# An antibody Fv against a Nitrosomonas toxin

The target, a toxin from Nitrosomonas: MPRFIVAPRAREDIKKIGRYTRKKWGGKQSDKYLRGLEQRFQWLTDNPRIGSNRDEIKEGYHSFLYEKHTVFYTVTTNGDVNIIGIVGPGQSLNKYFN

The starting Fv, numbered sequentially along each chain: VH: EVQLVQSGAEVKKPGASVKVSCKASGYTDDLPKVYWVRQAPGQGLEWIGEIIIDENKTNFNEKFKSRATLTVDTSTSTAYLELSSLRSEDTAVYYCARGIGGRYWGQGTLVTVSS VL: DIQMTQSPSSLSASVGDRVTITCKASQNINSFLAWFQQKPGKAPKGLIRSASTLLSGVPSRFSGSGSGTDFTLTISSLQPEDFATYYCQQRYDYPLTFGQGTKVEIK

Backbone model:
Amino acid sequence: MPRFIVAPRAREDIKKIGRYTRKKWGGKQSDKYLRGLEQRFQWLTDNPRIGSNRDEIKEGYHSFLYEKHTVFYTVTTNGDVNIIGIVGPGQSLNKYFN
Amino acid sequence: EVQLVQSGAEVKKPGASVKVSCKASGYTDDLPKVYWVRQAPGQGLEWIGEIIIDENKTNFNEKFKSRATLTVDTSTSTAYLELSSLRSEDTAVYYCARGIGGRYWGQGTLVTVSS
Amino acid sequence: DIQMTQSPSSLSASVGDRVTITCKASQNINSFLAWFQQKPGKAPKGLIRSASTLLSGVPSRFSGSGSGTDFTLTISSLQPEDFATYYCQQRYDYPLTFGQGTKVEIK
């Protein structure tokens, strides 16, 4: 049964998003945003190639856009979805991955 | 709960275009994809393609890519499939679907293409 | 394109029977497979996603198993409302192809 696994770096990214969105929008809107983000992780376990191919960053990388953030993931040989990073507006992809 | 209501049956001539609508009611925040399936009389299901609403990104069965257009009007919660250059073999019931694992389906729209 | 082949094409069974339908993929699709039920004149209805996960509201007599290329839908005790056509669909890679269907008829 495929599932999603949130890598340590992505867990930190989610925490940062939560702190930022809570400060900017308040707790209710921040919680809604974070729940929506997790629901999109669940969608990947249904159709893992729904996101865009990002092999130009690293072979096997995929991404999808959720609101203001780009979520990066891989699919393991067992079919599990590994959420590897979440990049927000104004962040450099090169700096984030290199 | 979510309901998907499609536009009514259409009769078209070869070479024409058809535009099928699919209106969602209810809570759709966790339904980011609309996909389309058709079924010719007495035949099985055929996946046409899908649109991911937030990304405005489409994925198509190559068979339809040059003739099909998928759009969404978020202000009316309505998705559209437009199929051009119709042929008699395009006669089918067209379905929209949403939700993980295909949870929600429209009632279907019969499109008949005849000379 | 990934081809999905169902077996059998049709079967006859009685209420209470155990029914098994198989679906074979032309290449490894891991566990990204869904099962659907369709009654005549009706839209399909999702039953199972990810090979074995029941959708909300689907009776527990339905179960799915398999990974890789070989998949099975089982109805442990067939009910009158289960006479329908069943389709598998791979959701591993585009296009998201369906099997040709298996018609389950009353004996």

All structures and binding effects described here are predicted by computation, not measured.

## VL CDR1 and the surface around toxin Pro48

The first design is VL N30Y+F32Y. Asn30 touches the toxin's Gly79, and Phe32 lies against its Pro2, Thr45, Pro48, Val75 and Gly79. The design ranks better and becomes the template. Tyr30 extends to toxin Asn78, while Tyr32 keeps most of the ring's packing and hydrogen-bonds to the Gly79 backbone. Either addition could explain the gain.

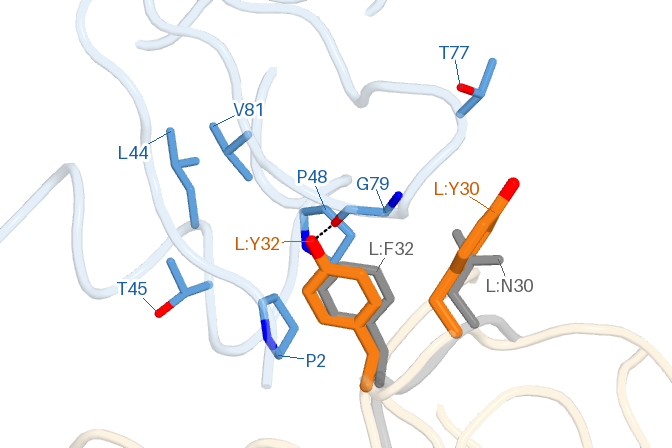
VL N30Y+F32Y near toxin Pro2, Pro48 and Gly79, with old side chains gray, new ones orange and target residues blue. These views use one predicted model apiece and draw its polar contacts as dashes; the text follows the consensus of the predictions, so the two can differ.

VH Y27W + VL Y32W enlarges that ring and another that only grazes toxin Lys32. The result is a far poorer predicted binder. VH Trp27 finds no lasting contact, and VL Trp32 shifts toward toxin Asp46 and Asn47, giving up the Gly79 bond. The indole may fit this site badly.

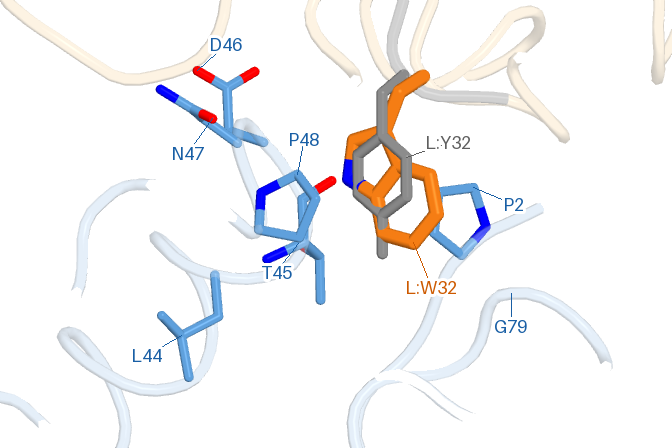
VL Y32W beside toxin Pro2, Thr45, Pro48 and Gly79.

VL Y32N+S50T replaces the same tyrosine and a serine that touches toxin Pro2 and bonds to the Thr45 backbone. The calculation strongly disfavors it and gives no reliable binding pose. Asparagine may be too small to cover the ring's site, or threonine may crowd its neighbors.

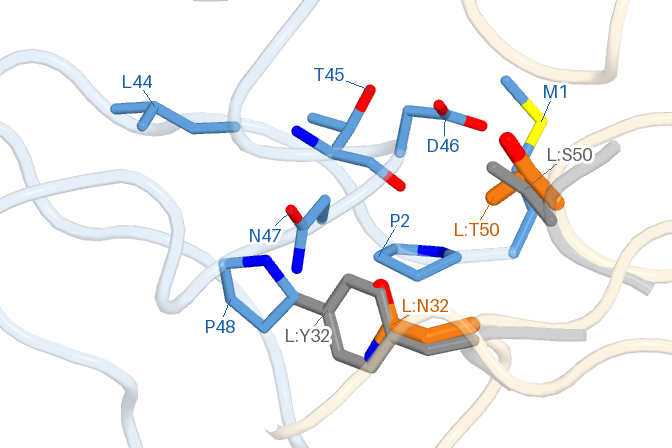
VL Y32N+S50T, overlaid on the template's pose, near toxin Pro2, Thr45 and Pro48.

## VH and the helix bearing toxin Trp43

In VH K57Q+I100L, the original lysine hydrogen-bonds to the toxin's Ile50 backbone, and the isoleucine rests on its Gln42, Trp43 and Asp46. The design ranks about the same, and the template stays. Gln57 bonds only to toxin Ser52, while Leu100 keeps isoleucine's partners, suggesting that either aliphatic shape fits.

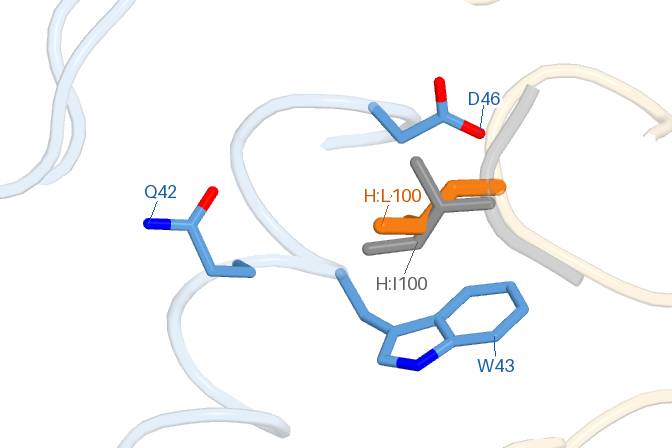
VH I100L against toxin Gln42, Trp43 and Asp46.

VH I100V + VL Y32R shortens this isoleucine and puts a charge in place of the ring on toxin Pro48. It ranks far worse, with no dependable model of the complex. Flexible arginine is plausibly a poor substitute for a ring between prolines, though valine may also lose packing.

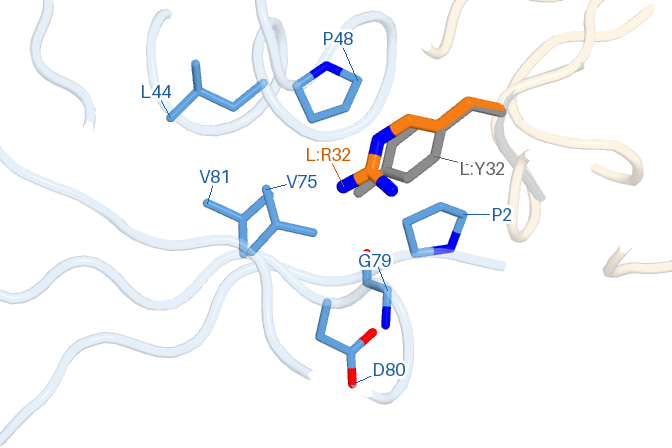
VL Y32R, overlaid on the template's pose, near toxin Pro2, Pro48 and Gly79.

Next comes VH P32F + VL Y92D. The proline contacts toxin Arg40 and Trp43; the tyrosine lies on toxin Pro48 and hydrogen-bonds to Arg49. The pair is expected to enhance affinity and enters the template. VH Phe32 additionally reaches toxin Ile50, and VL Asp92 forms a salt bridge with Arg49, replacing that of VL Asp93. Broader nonpolar packing, a better-placed charge or both may be responsible.

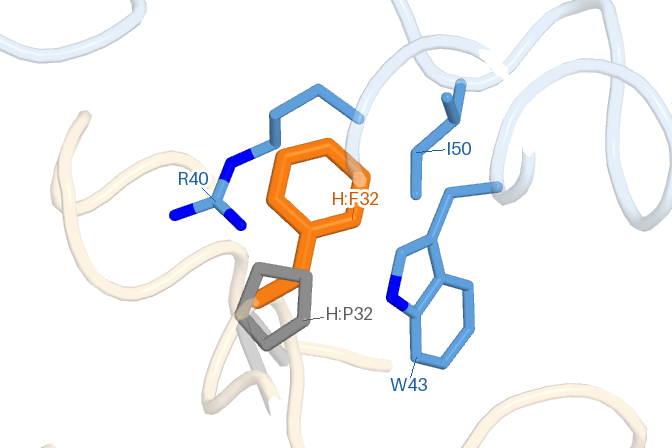
VH P32F beside toxin Arg40, Trp43 and Ile50.

VH I100E + VL Y30N alters the isoleucine on the toxin's helix and reverts the tyrosine on its Asn78 and Gly79. This is a poorer predicted binder. Asn30 keeps both partners, but Glu100 retains only Trp43, possibly because toxin Asp46 repels it.

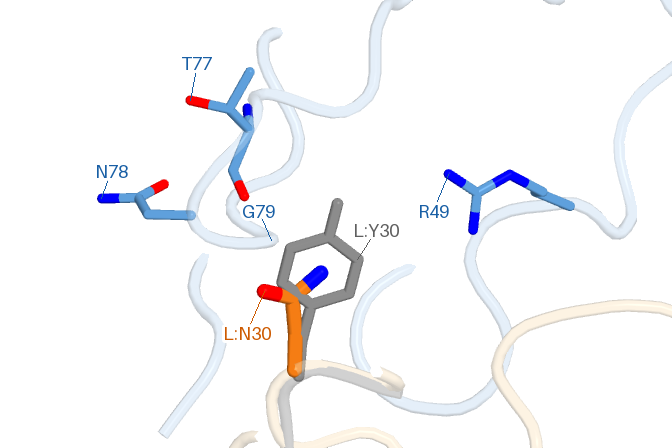
VL Y30N near toxin Thr77, Asn78 and Gly79.

## The CDR3 loops and toxin Asp46 to Arg49

VH G101N + VL D92E changes a glycine whose backbone bonds to toxin Asp46 and lengthens the aspartate paired with toxin Arg49. The calculation disfavors it. Both positions keep their interactions, but VL Ser50 loses its bond to toxin Thr45. The contacts offer no clear cause.

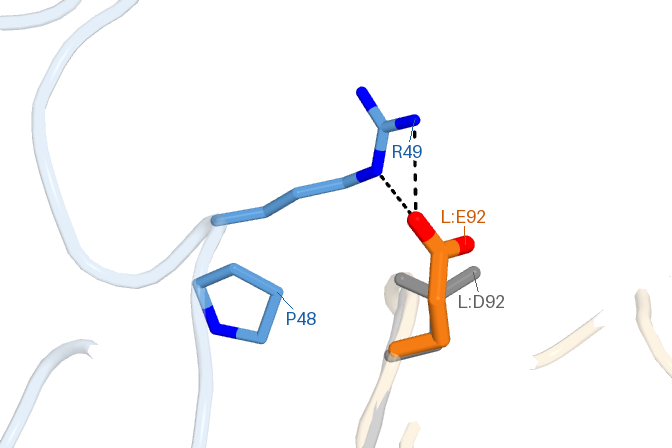
VL D92E beside toxin Pro48 and Arg49.

VL Y32S+D92W exchanges the ring on toxin Pro48 and the acid on Arg49. The design ranks worse. Ser32 makes only glancing contact, while Trp92 spreads over toxin Pro48, Arg49, Val75 and Gly79. Tryptophan seems to cover part of the vacated surface without making up for the lost polar bonds.

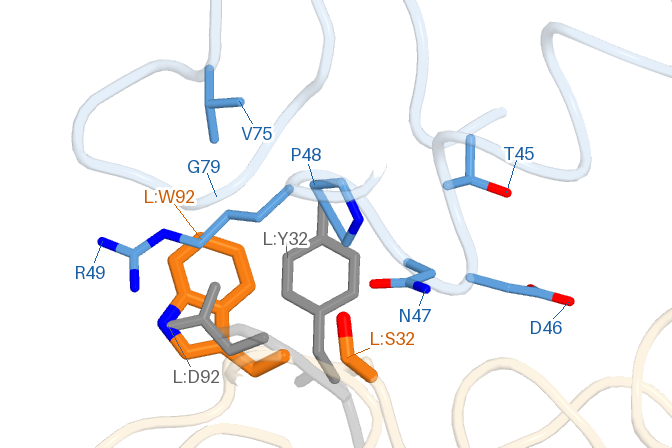
VL Y32S+D92W near toxin Thr45, Pro48, Arg49 and Gly79.

## VL and the toxin's N-terminus

In VL S31I+T53L, the outgoing serine touches toxin Pro2 and the threonine brushes Met1. These mutations are expected to reduce affinity. Ile31 merely skims toxin Arg3, Leu53 gains nothing, and both Ile31 and VL Tyr32 are now off Pro2. Bulk at position 31 may displace the toxin's terminus.

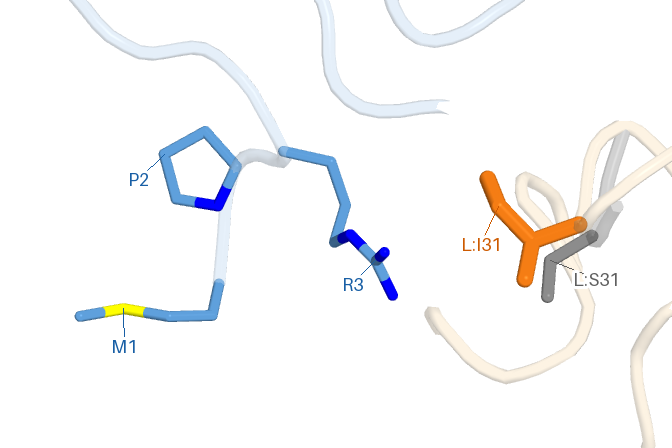
VL S31I near toxin Met1, Pro2 and Arg3.

## VL CDR3, VH CDR2 and the toxin's Ile50 loop

VH G101D + VL Y94E replaces the glycine at toxin Asp46 and a tyrosine that bonds to toxin Asn47 and covers Arg49 and Ile50. It is a much poorer predicted binder, and its pose is uncertain. Repulsion from Asp46 and loss of the aromatic cover are both plausible causes.

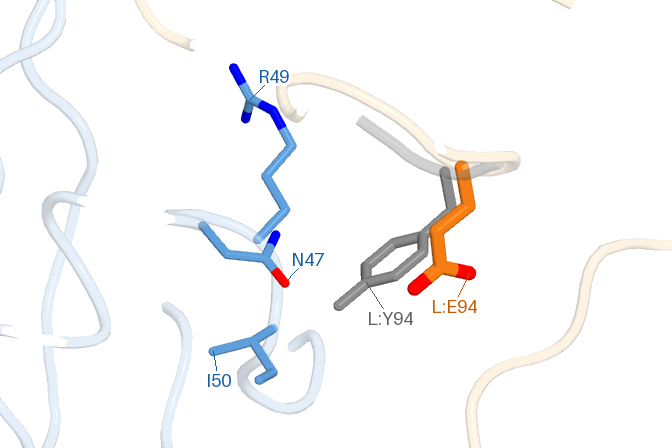
VL Y94E, overlaid on the template's pose, near toxin Asn47, Arg49 and Ile50.

VH E55M + VL R91Y removes a glutamate that contacts toxin Phe64 and bonds to the Leu65 backbone, along with an arginine salt-bridged to toxin Asp46. The design ranks far worse and cannot be placed reliably. Leaving Asp46 without its countercharge may be costly, although the methionine could contribute.

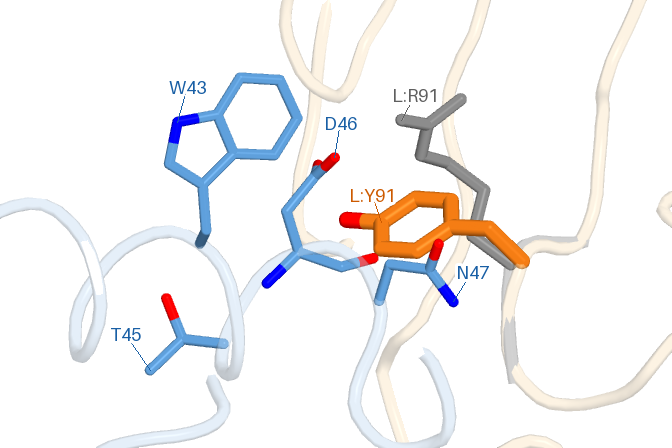
VL R91Y, overlaid on the template's pose, near toxin Trp43, Asp46 and Asn47.

VH K57R + VL T53I changes the lysine bonded to the toxin's Ile50 backbone and the threonine at the fringe of its Met1. The calculation favors this design, making it the template. Arg57 keeps the bond, lies along toxin Gly51 and Ser52, and bonds to Ser52. Ile53 settles against Met1, and VH Phe32 reaches toxin Phe64. Arginine's broad donor group and isoleucine's nonpolar surface could each help.

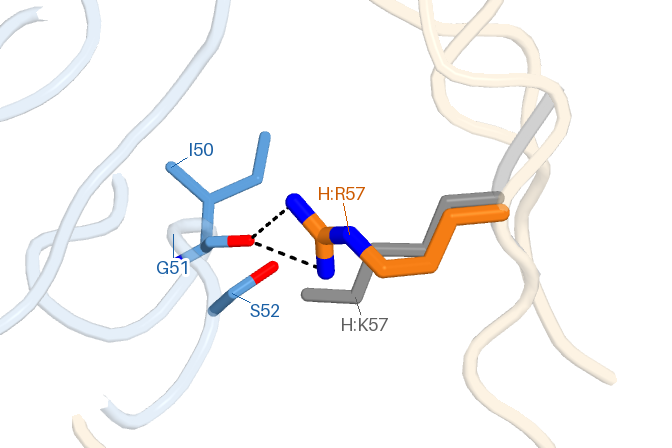
VH K57R beside toxin Ile50, Gly51 and Ser52.

## The charged contacts at toxin Arg40 and Arg49

VH D54T + VL Y94W replaces the aspartate paired with toxin Arg40 and the tyrosine on toxin Asn47, Arg49 and Ile50. Affinity is expected to fall. Thr54 hardly meets Arg40, and Trp94 keeps only Arg49. The missing carboxylate and phenolic hydroxyl probably account for the lost bonds.

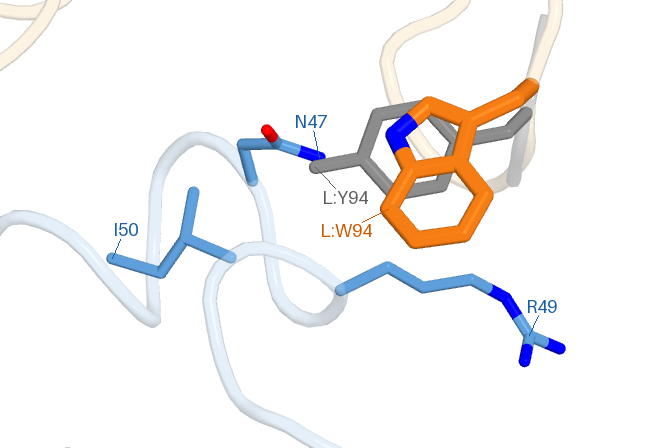
VL Y94W near toxin Asn47, Arg49 and Ile50.

VH I100E + VL D92S alters the isoleucine on toxin Gln42, Trp43 and Asp46 and the acid on toxin Arg49. The design is strongly disfavored by the calculation. Glu100 again holds only Trp43, and Ser92 scarcely reaches Arg49. Losing helix packing and a salt bridge together may explain the size of the drop.

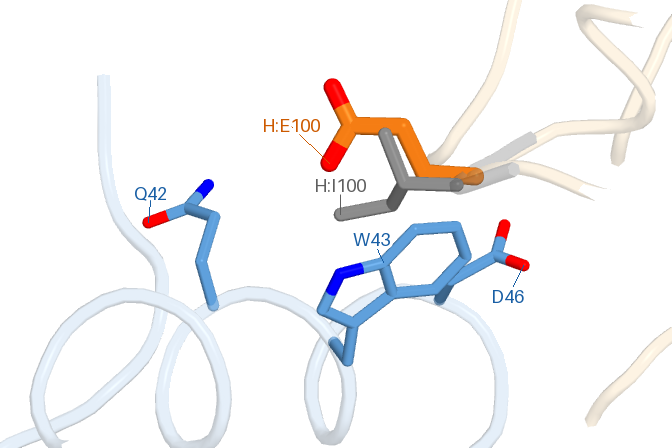
VH I100E beside toxin Gln42, Trp43 and Asp46.

VH D54V + VL D92E changes the aspartates paired with toxin Arg40 and Arg49, respectively. It ranks worse. Glu92 preserves its salt bridge, whereas Val54 cannot form one. That loss is a likely cause, but the earlier Glu92 design also ranked worse, so the longer acid may share responsibility.

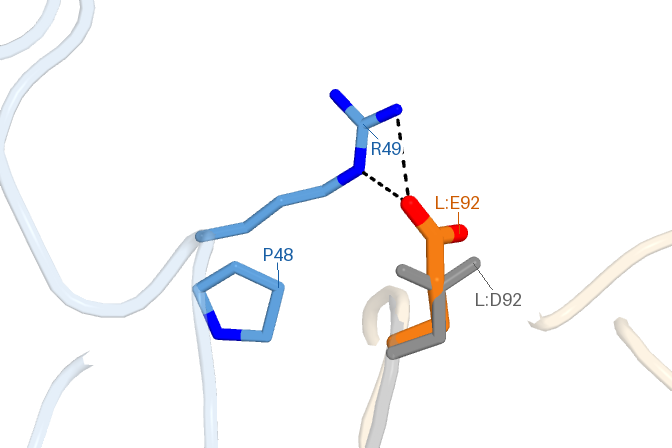
VL D92E next to toxin Pro48 and Arg49.

## The interface as a whole

The best design carries VH P32F+K57R and VL N30Y+F32Y+T53I+Y92D. It is a far better predicted binder than the starting Fv, with a confidently modelled interface.

Its sequence: VH: EVQLVQSGAEVKKPGASVKVSCKASGYTDDLFKVYWVRQAPGQGLEWIGEIIIDENRTNFNEKFKSRATLTVDTSTSTAYLELSSLRSEDTAVYYCARGIGGRYWGQGTLVTVSS VL: DIQMTQSPSSLSASVGDRVTITCKASQNIYSYLAWFQQKPGKAPKGLIRSASILLSGVPSRFSGSGSGTDFTLTISSLQPEDFATYYCQQRDDYPLTFGQGTKVEIK

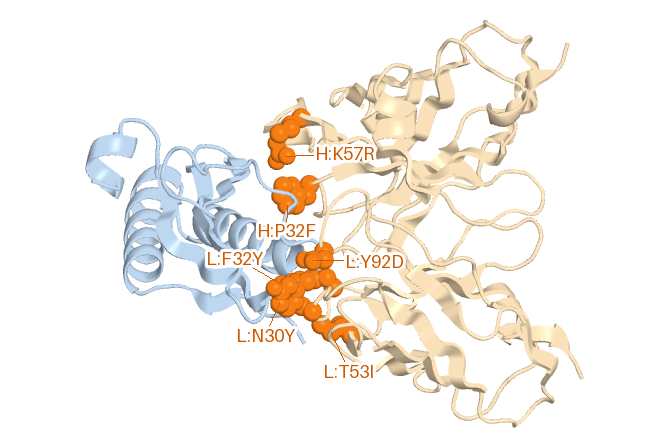
The final complex, with the target pale blue, the binder pale orange and side chains that differ from the start as orange spheres.

Because mutations came in pairs, preferences at single positions are inferences. The predictions favor tyrosine at VL 32, lying on toxin Pro2 and Pro48 and bonding to the Gly79 backbone. Around toxin Trp43 and Ile50, they favor phenylalanine at VH 32, isoleucine or leucine at VH 100, and tyrosine at VL 94.

Charges are best matched: VL Arg91 to toxin Asp46, VL Asp92 to toxin Arg49, and VH Asp54 to toxin Arg40. VH Arg57 suits the toxin's Ile50 to Ser52 loop, while VL Tyr30 and Ile53 add packing at the rim.

The predictions argue against replacing VL Tyr32, enlarging VL Ser31 or VH Gly101, removing those salt bridges, and placing acids at VH 100 or 101 beside the toxin's Asp46.